Reading an antibody interface with ribosome-binding factor A

A lone tyrosine, set on a strand among charged and polar neighbors, marks this site on ribosome-binding factor A from Fibrobacterota. Beside it lie an acidic loop and a basic one. No experiment stands behind what follows: the structures and every verdict on binding are computed.

The target sequence, possibly a single domain: MSRRTDRLDEQFREEISKLLQKGLKDPRVSSLTSITRVEITDDLSYAKIMVSVMGSDKEKRDTLIGLKNSAGFIRTVLGKALKIRKIPEMNFVLDENLEHAMHIESILADLKQKGEL

The starting antibody Fv: VH: EVQLQQSGAELVRPGASVKLSCTASGFTISRYSIHWVKQRPEQGLEWIGRIVPKDGYTRYAPKFQDKATITADTSSNTAYLQLSSLTSEDTAVYYCTRLISPDGDALAYWGQGTTLTVSS VL: DIQMTQTTSSLSASLGDRVTISCRASQDIDDNLNWYQQKPDGTVKLLIYYADELASGVPSRFSGSGSGTDYSLTISNLEQEDIATYFCQQDYGYPYTFGGGTKVEIK

The two are predicted to dock like this:
């Protein structure tokens, strides 16, 4: 993994976060959506964009659909902001590691409350 | 040095399936995308699709959507092309490739090719 | 799909000649045009990417030009080792597509 792609990972996260803060036109995208992590391939052909959505399973699914539908617009904004020759193909996915970690924390908190830790 | 080593020639019957392999050395495939290209003498070069081996994300040319399945195994640094329901039109040389990084989407690194012959 | 057309399927030229191979895209591809050389043994090599950028290790007698829909590969001083088939390819959009190829032979 090169320093250039590490730097682009954070730039992508920042710029997409700005777009989410302003609000996307697609109503399926929850206002309680954040970008937790971006992973870009060394050849700049692909970006995995991990999102966290606070809400129901339906809201999570709808948000992913809305982000995928907004990918063209997001790509245009990123191209202008980052001034790079090509923008990776973007794949938006739920941050399962964050959701798993949050579930484990709630289990540990519950056990601690009951005095089992 | 970057190298892509492909599996040997295949002779198969119509209706069967075949799985071709492409093993990388000099780089880790999980950091790149791996592409597949078909070449028939009269049809020239056709891009089949690509995989991002780290998470299995694929994209196919529409012509190959129902014909080809691209997979990868990052632990063996190997990508695969599976072709199903083989016909004589699948007789071709198949190449795996990797892009020129990071300057564009040009196919800079090519395997030696695998010849597939579909014959009754 | 973006169609790539090489109207000349083969050409013959003498050693030392200047050879130009043309490629046309069915739409503007914004210089996202690559050139490949395939030797008779099947070996494929990238020559030019992004319309006019020379790939590493490629002799300077090769050059690319063009914009929009019309692109060219030029070999300024044809050598014996340049006997091959030359393909253009667009990477502007999926699916990537290739021209039909232009075979270069020595007279």
């Amino acid at each position: 993994m090169s320093r250039r792609t590490d730097r682009l990972d954070e730039q992508f996260r920042e710029e997409i976060s700005k777009l989410l803060q302003k609000g996307l036109k697609d109503p399926r995208v929850s206002s309680l959506t954040s970008i937790t992590r971006v992973e870009i391939t060394d050849d700049l052909s692909y970006a995995k964009i991990m999102v966290s959505v606070m809400g129901s399973d339906k809201e999570k699914r709808d948000t992913l659909i809305g982000l995928k539908n907004s990918a063209g617009f997001i790509r245009t904004v990123l191209g202008k902001a980052l001034k790079i020759r090509k923008i990776p193909e973007m794949n938006f996915v739920l941050d399962e590691n964050l959701e798993h970690a949050m579930h484990i924390e709630s289990i540990l908190a519950d056990l601690k409350q009951k005095g089992e830790l | 040095e970057v190298q892509l080593q492909q599996s040997g020639a295949e002779l198969v019957r119509p209706g069967a399936s075949v799985k071709l392999s492409c093993t990388a050395s000099g780089f880790t495939i999980s950091r790149y995308s791996i592409h597949w290209v078909k070449q028939r003498p009269e049809q020239g070069l056709e891009w089949i699709g690509r995989i991002v081996p780290k998470d299995g994300y694929t994209r196919y040319a529409p012509k190959f959507q129902d014909k080809a399945t691209i997979t990868a195994d990052t632990s063996s640094n190997t990508a695969y092309l599976q072709l199903s329901s083989l016909t004589s039109e699948d007789t071709a040389v198949y190449y795996c490739t990797r892009l020129i990084s990071p300057d564009g989407d040009a196919l800079a690194y090519w395997g030696q090719g695998t010849t597939l012959t579909v014959s009754s | 799909d973006i169609q790539m057309t090489q109207t000349t399927s083969s050409l013959s030229a003498s050693l030392g000649d200047r050879v130009t191979i043309s490629c046309r895209a069915s739409q503007d591809i914004d210089d996202n045009l690559n050139w490949y050389q395939q030797k008779p043994d099947g070996t494929v090599k990238l020559l030019i990417y992004y319309a006019d950028e020379l790939a590493s290790g490629v002799p300077s007698r090769f050059s690319g030009s063009g914009s929009g829909t019309d692109y060219s590969l030029t070999i300024s001083n044809l050598e014996q080792e340049d006997i091959a088939t030359y393909f253009c390819q667009q990477d502007y959009g999926y699916p990537y597509t290739f021209g039909g190829g232009t075979k270069v032979e020595i007279k």

Numbering runs sequentially along each chain. Antibody residues are marked heavy or light; the rest, such as that tyrosine, Y46, belong to the target. Each candidate is built from and compared with the reference, the best design so far.

1. What does heavy R31L/V52I do? Heavy R31 touches M1 and holds D42 by a salt bridge and a backbone hydrogen bond; heavy V52 rests against Y46. Prediction: predicted affinity decreases sharply. No reliable pose emerges, so neither mutation can be singled out.

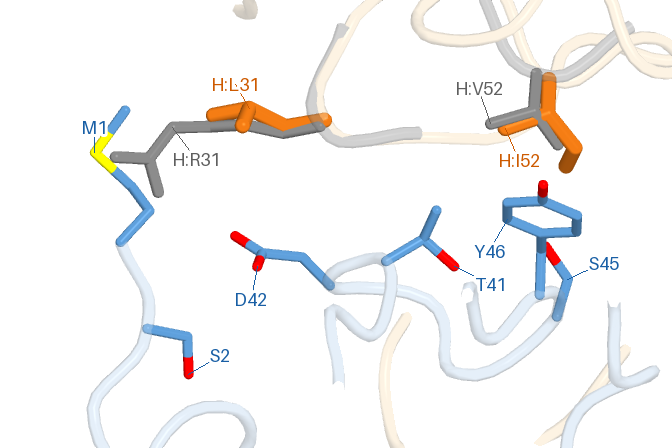
Heavy R31L/V52I near M1, D42 and Y46, with old side chains gray, new ones orange and target residues blue. The close-ups each come from a single predicted structure, whose polar contacts are dashed; some don't hold up in repeat predictions, and the text doesn't count them.

2. How does heavy R59L/L99R fare? Heavy R59 forms a salt bridge with E89, and heavy L99 lies against D43. Prediction: predicted affinity is lower. The new arginine hydrogen-bonds to the D43 backbone, but the leucine only grazes E89, and heavy D103 loses its bond to R85. Those losses may outweigh the gains.

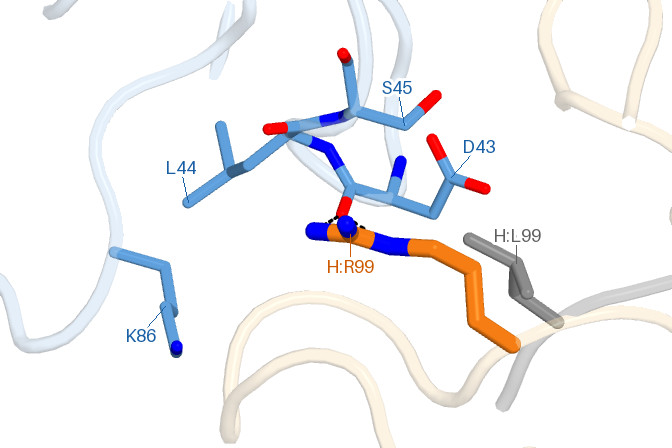
Heavy L99R with D43, L44, S45 and K86.

3. Can lysine replace arginine in heavy R31K/R50K? The arginines form salt bridges with D42 and E89, respectively. Prediction: predicted affinity is essentially unchanged, and the reference stays. Heavy K50 still pairs with E89. Heavy K31 keeps the backbone bond to D42 but loses the salt bridge and M1, suggesting that these are dispensable.

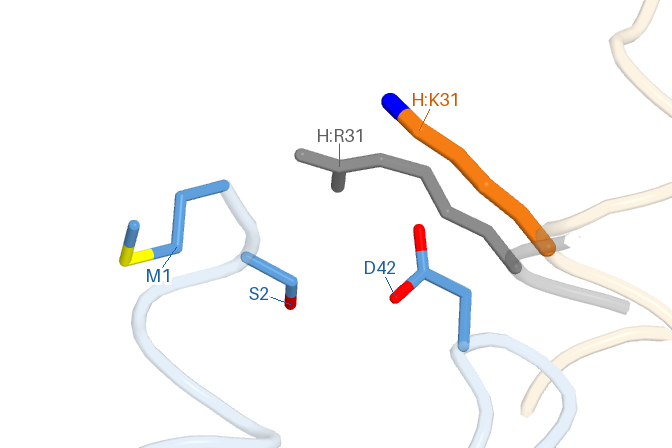
Heavy R31K with M1, S2 and D42.

4. What follows from heavy D105Y? This CDR-H3 aspartate contacts K86 and forms a salt bridge with it. Prediction: predicted affinity increases, making this the reference. The tyrosine settles against L44, S45 and K86 and hydrogen-bonds to the L44 and I87 backbones. K86 finds other partners in light N32 and light D91, so the ring probably adds packing without stranding the charge.

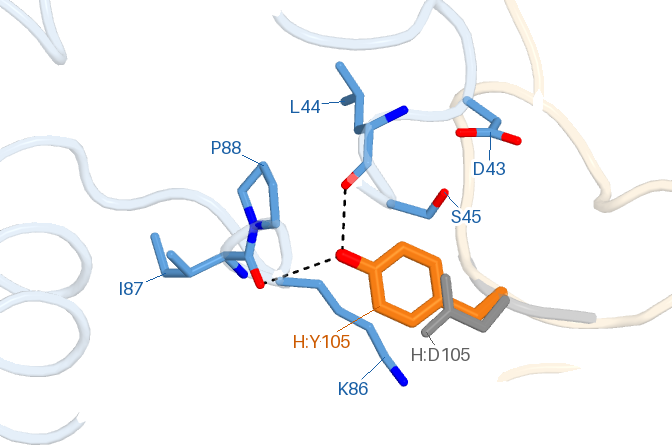
Heavy D105Y with L44, S45, K86 and I87.

5. What about light Y50R? The tyrosine, in CDR-L2, leans against R85. Prediction: the mutation is predicted to impair binding. The arginine still touches R85, but now positive charges sit close together, and repulsion is the likely cost.

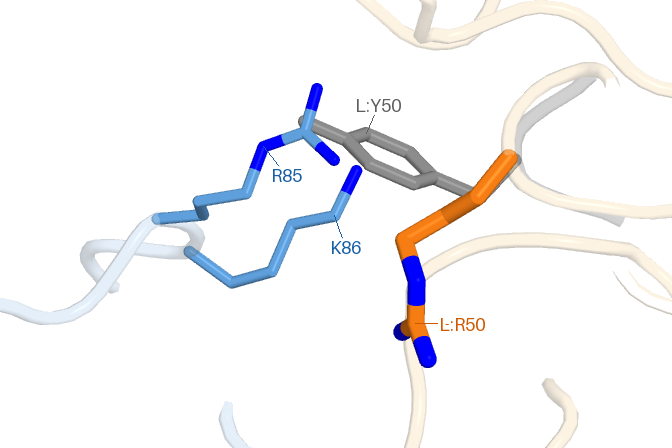
Light Y50R with R85 and K86.

6. How does CDR-H2 respond to heavy V52N/Y57F? Both original residues contact Y46; heavy Y57 also touches N91 and E89, hydrogen-bonding to the latter. Prediction: predicted affinity is far lower. The complex cannot be placed with confidence. A polar group beside Y46 or the missing hydroxyl could be responsible.

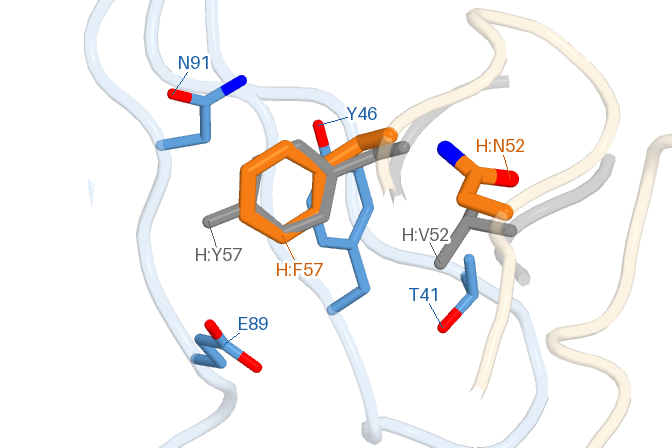
Heavy V52N/Y57F with T41, Y46, E89 and N91.

7. What if heavy Y105D joins light N32D? Heavy Y105 spans L44, S45, K86 and I87, while light N32 hydrogen-bonds to K86. Prediction: predicted affinity decreases. Heavy D105 regains its salt bridge with K86, but light D32 makes no lasting contact. Extra negative charge apparently cannot replace what the pair gives up.

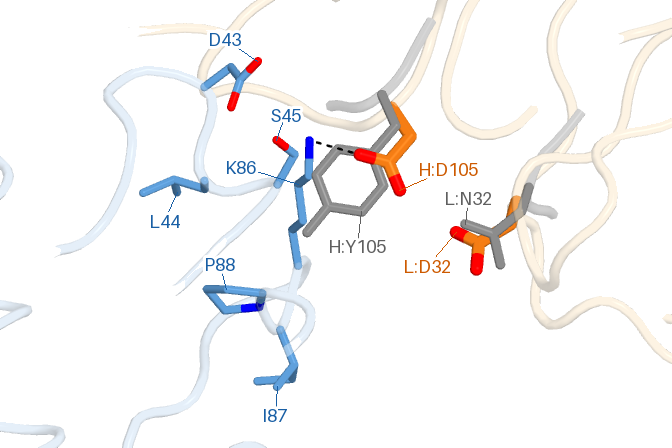
Heavy Y105D and light N32D with L44, S45, K86 and I87.

8. Where does heavy Y57K lead? The ring meets Y46, E89 and N91, with a hydrogen bond to E89. Prediction: the change is predicted to impair binding severely. The lysine retains only Y46 and forms no salt bridge with E89. A flexible chain seems a poor substitute for a broad ring across these strands.

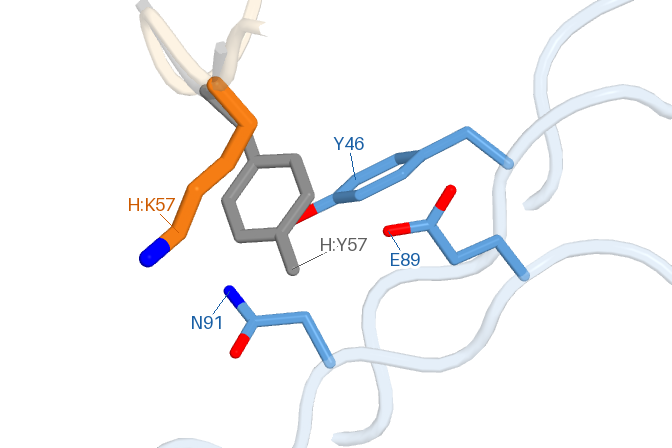
Heavy Y57K with Y46, E89 and N91.

9. What does heavy V52L do alone? The valine sits against Y46. Prediction: predicted affinity decreases steeply. No dependable pose remains to inspect. Every candidate replacing this valine so far fares similarly, suggesting a snug space for a small nonpolar side chain, though only leucine is tested in isolation.

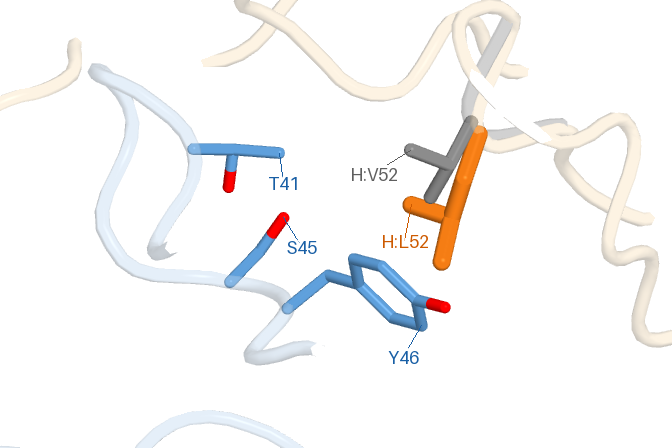
Heavy V52L, overlaid on the reference pose, with T41, S45 and Y46.

10. What happens with heavy Y105F? The tyrosine contacts L44, S45 and K86 and hydrogen-bonds to the L44 and I87 backbones. Prediction: predicted affinity holds about level, so tyrosine stays. Phenylalanine loses the bonds but keeps the packing, implying that the ring matters more than its hydroxyl.

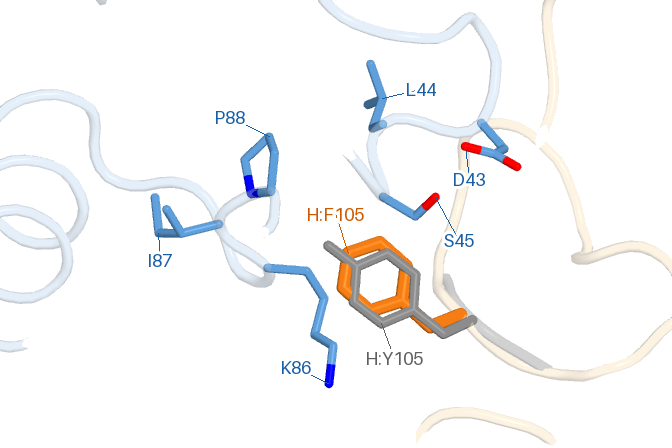
Heavy Y105F with L44, S45, K86 and I87.

11. What does a methyl group change in heavy S33T? This CDR-H1 serine bonds to D43 through its backbone, and to D43 and S45 through its hydroxyl. Prediction: predicted affinity is higher, and the mutation enters the reference. Threonine preserves these hydrogen bonds and adds packing against D43, probably filling a little spare room.

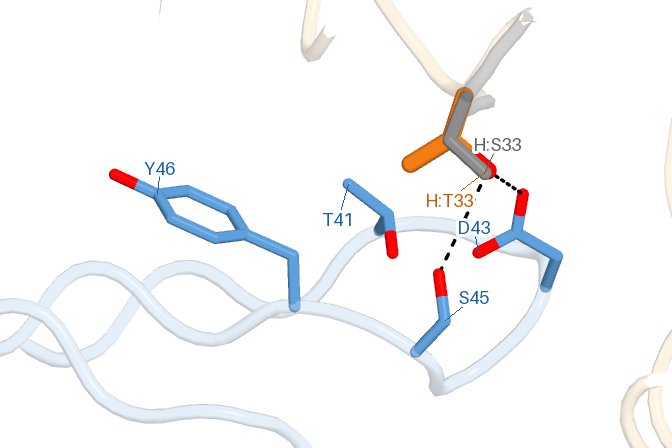
Heavy S33T with T41, D43, S45 and Y46.

12. How does heavy S101D compare? The serine touches D43 and hydrogen-bonds to the D42 backbone. Prediction: predicted affinity scarcely moves, and serine is retained. The aspartate only brushes D42, while heavy D103 gains a salt bridge with R85, perhaps offsetting the loss.

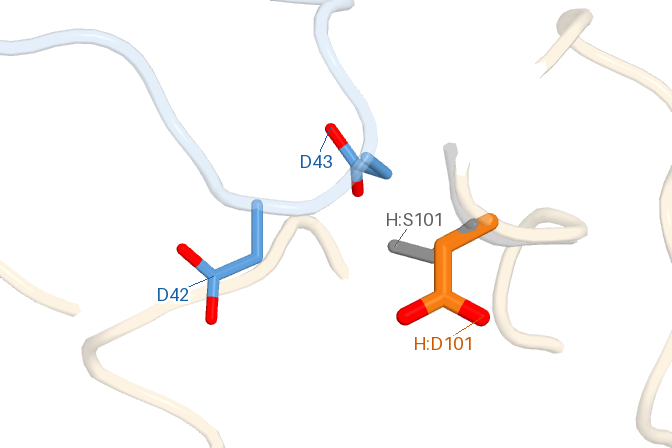
Heavy S101D with D42 and D43.

13. What comes of heavy Y32S with light Y92E? Heavy Y32 lies against D42 and D43; light Y92 just reaches K86. Prediction: together they are predicted to impair binding. The serine hydrogen-bonds to D42 and the glutamate remains marginal to K86. The pose shifts, and CDR-H3 trades contacts along D42 to L44 for others. The lost ring may have braced that loop, but neither mutation is tested alone.

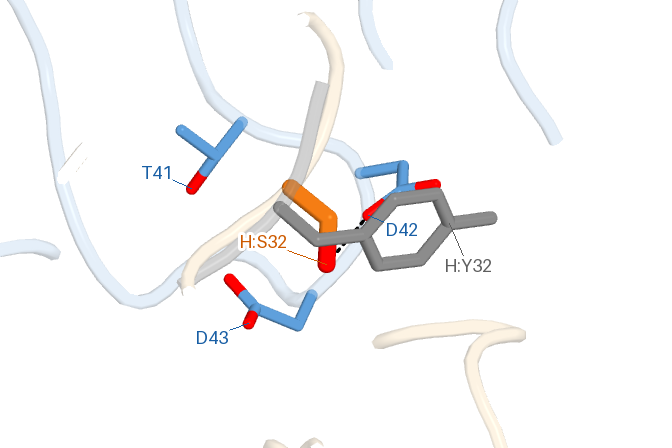
Heavy Y32S with T41, D42 and D43.

14. And heavy D103Q? In the current reference, the aspartate makes only glancing contact with R85. Prediction: predicted affinity is much the same, and the reference stands. Glutamine is equally peripheral, so this position probably contributes little here.

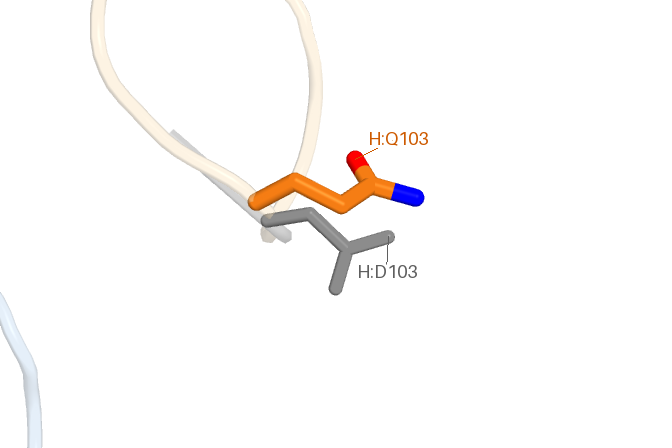
Heavy D103Q, with no target residue near enough to draw.

15. What does light D91Y/Y94F do in CDR-L3? Light D91 holds K86 by a salt bridge and a backbone hydrogen bond; light Y94 skims E89. Prediction: the pair is predicted to improve binding and becomes the reference. Light Y91 lies against K86, light Y92 gains a backbone bond to it, and light F94 still skims E89. A ring may suit the lysine's long hydrocarbon stem, although the credit cannot be divided between the mutations.

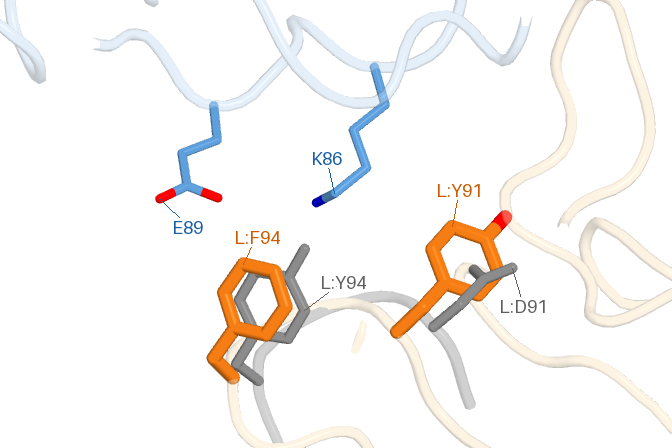
Light D91Y/Y94F with K86 and E89.

16. What is the effect of heavy P102G? The proline lightly touches R4, D42, D43 and L44. Prediction: predicted affinity is about equal, so proline stays. Glycine forms a backbone hydrogen bond with D42 as heavy S101 loses its own, plausibly an even exchange.

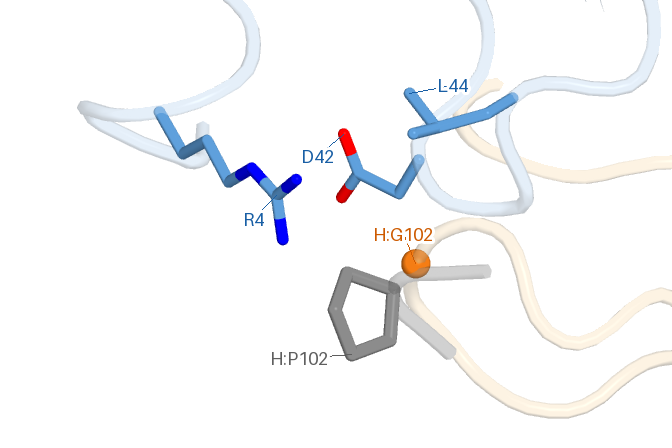
Heavy P102G with R4, D42 and L44.

The best design is candidate 15, carrying heavy S33T/D105Y and light D91Y/Y94F. Its interface is modelled with confidence, and its predicted affinity is far higher than that of the starting antibody.

Its sequence: VH: EVQLQQSGAELVRPGASVKLSCTASGFTISRYTIHWVKQRPEQGLEWIGRIVPKDGYTRYAPKFQDKATITADTSSNTAYLQLSSLTSEDTAVYYCTRLISPDGYALAYWGQGTTLTVSS VL: DIQMTQTTSSLSASLGDRVTISCRASQDIDDNLNWYQQKPDGTVKLLIYYADELASGVPSRFSGSGSGTDYSLTISNLEQEDIATYFCQQYYGFPYTFGGGTKVEIK

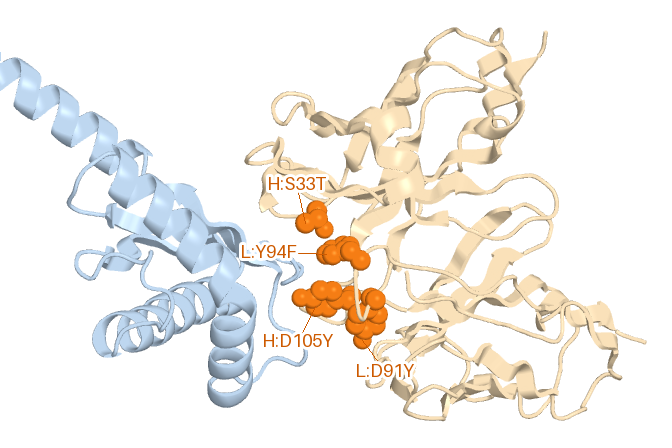
The final complex, with the target pale blue, the antibody pale orange and side chains that differ from the start as orange spheres.

What, then, does this target want? Around Y46, the predictions favor a compact valine at heavy 52 and a tyrosine at heavy 57 that also reaches E89 and N91. Positive side chains at heavy 50 and 59 meet E89. Along the acidic loop, they favor threonine at heavy 33, combining hydrogen bonds with close packing, and, less certainly, a ring at heavy 32.

At the basic loop, the predictions favor aromatic surface over salt bridges to K86: tyrosine or phenylalanine at heavy 105, probably tyrosine at light 91, and tyrosine at light 50 against R85. Heavy 101 to 103 tolerate the changes tried. The things to avoid are a larger side chain at heavy 52, lysine in place of the ring at heavy 57, and a positive charge facing R85.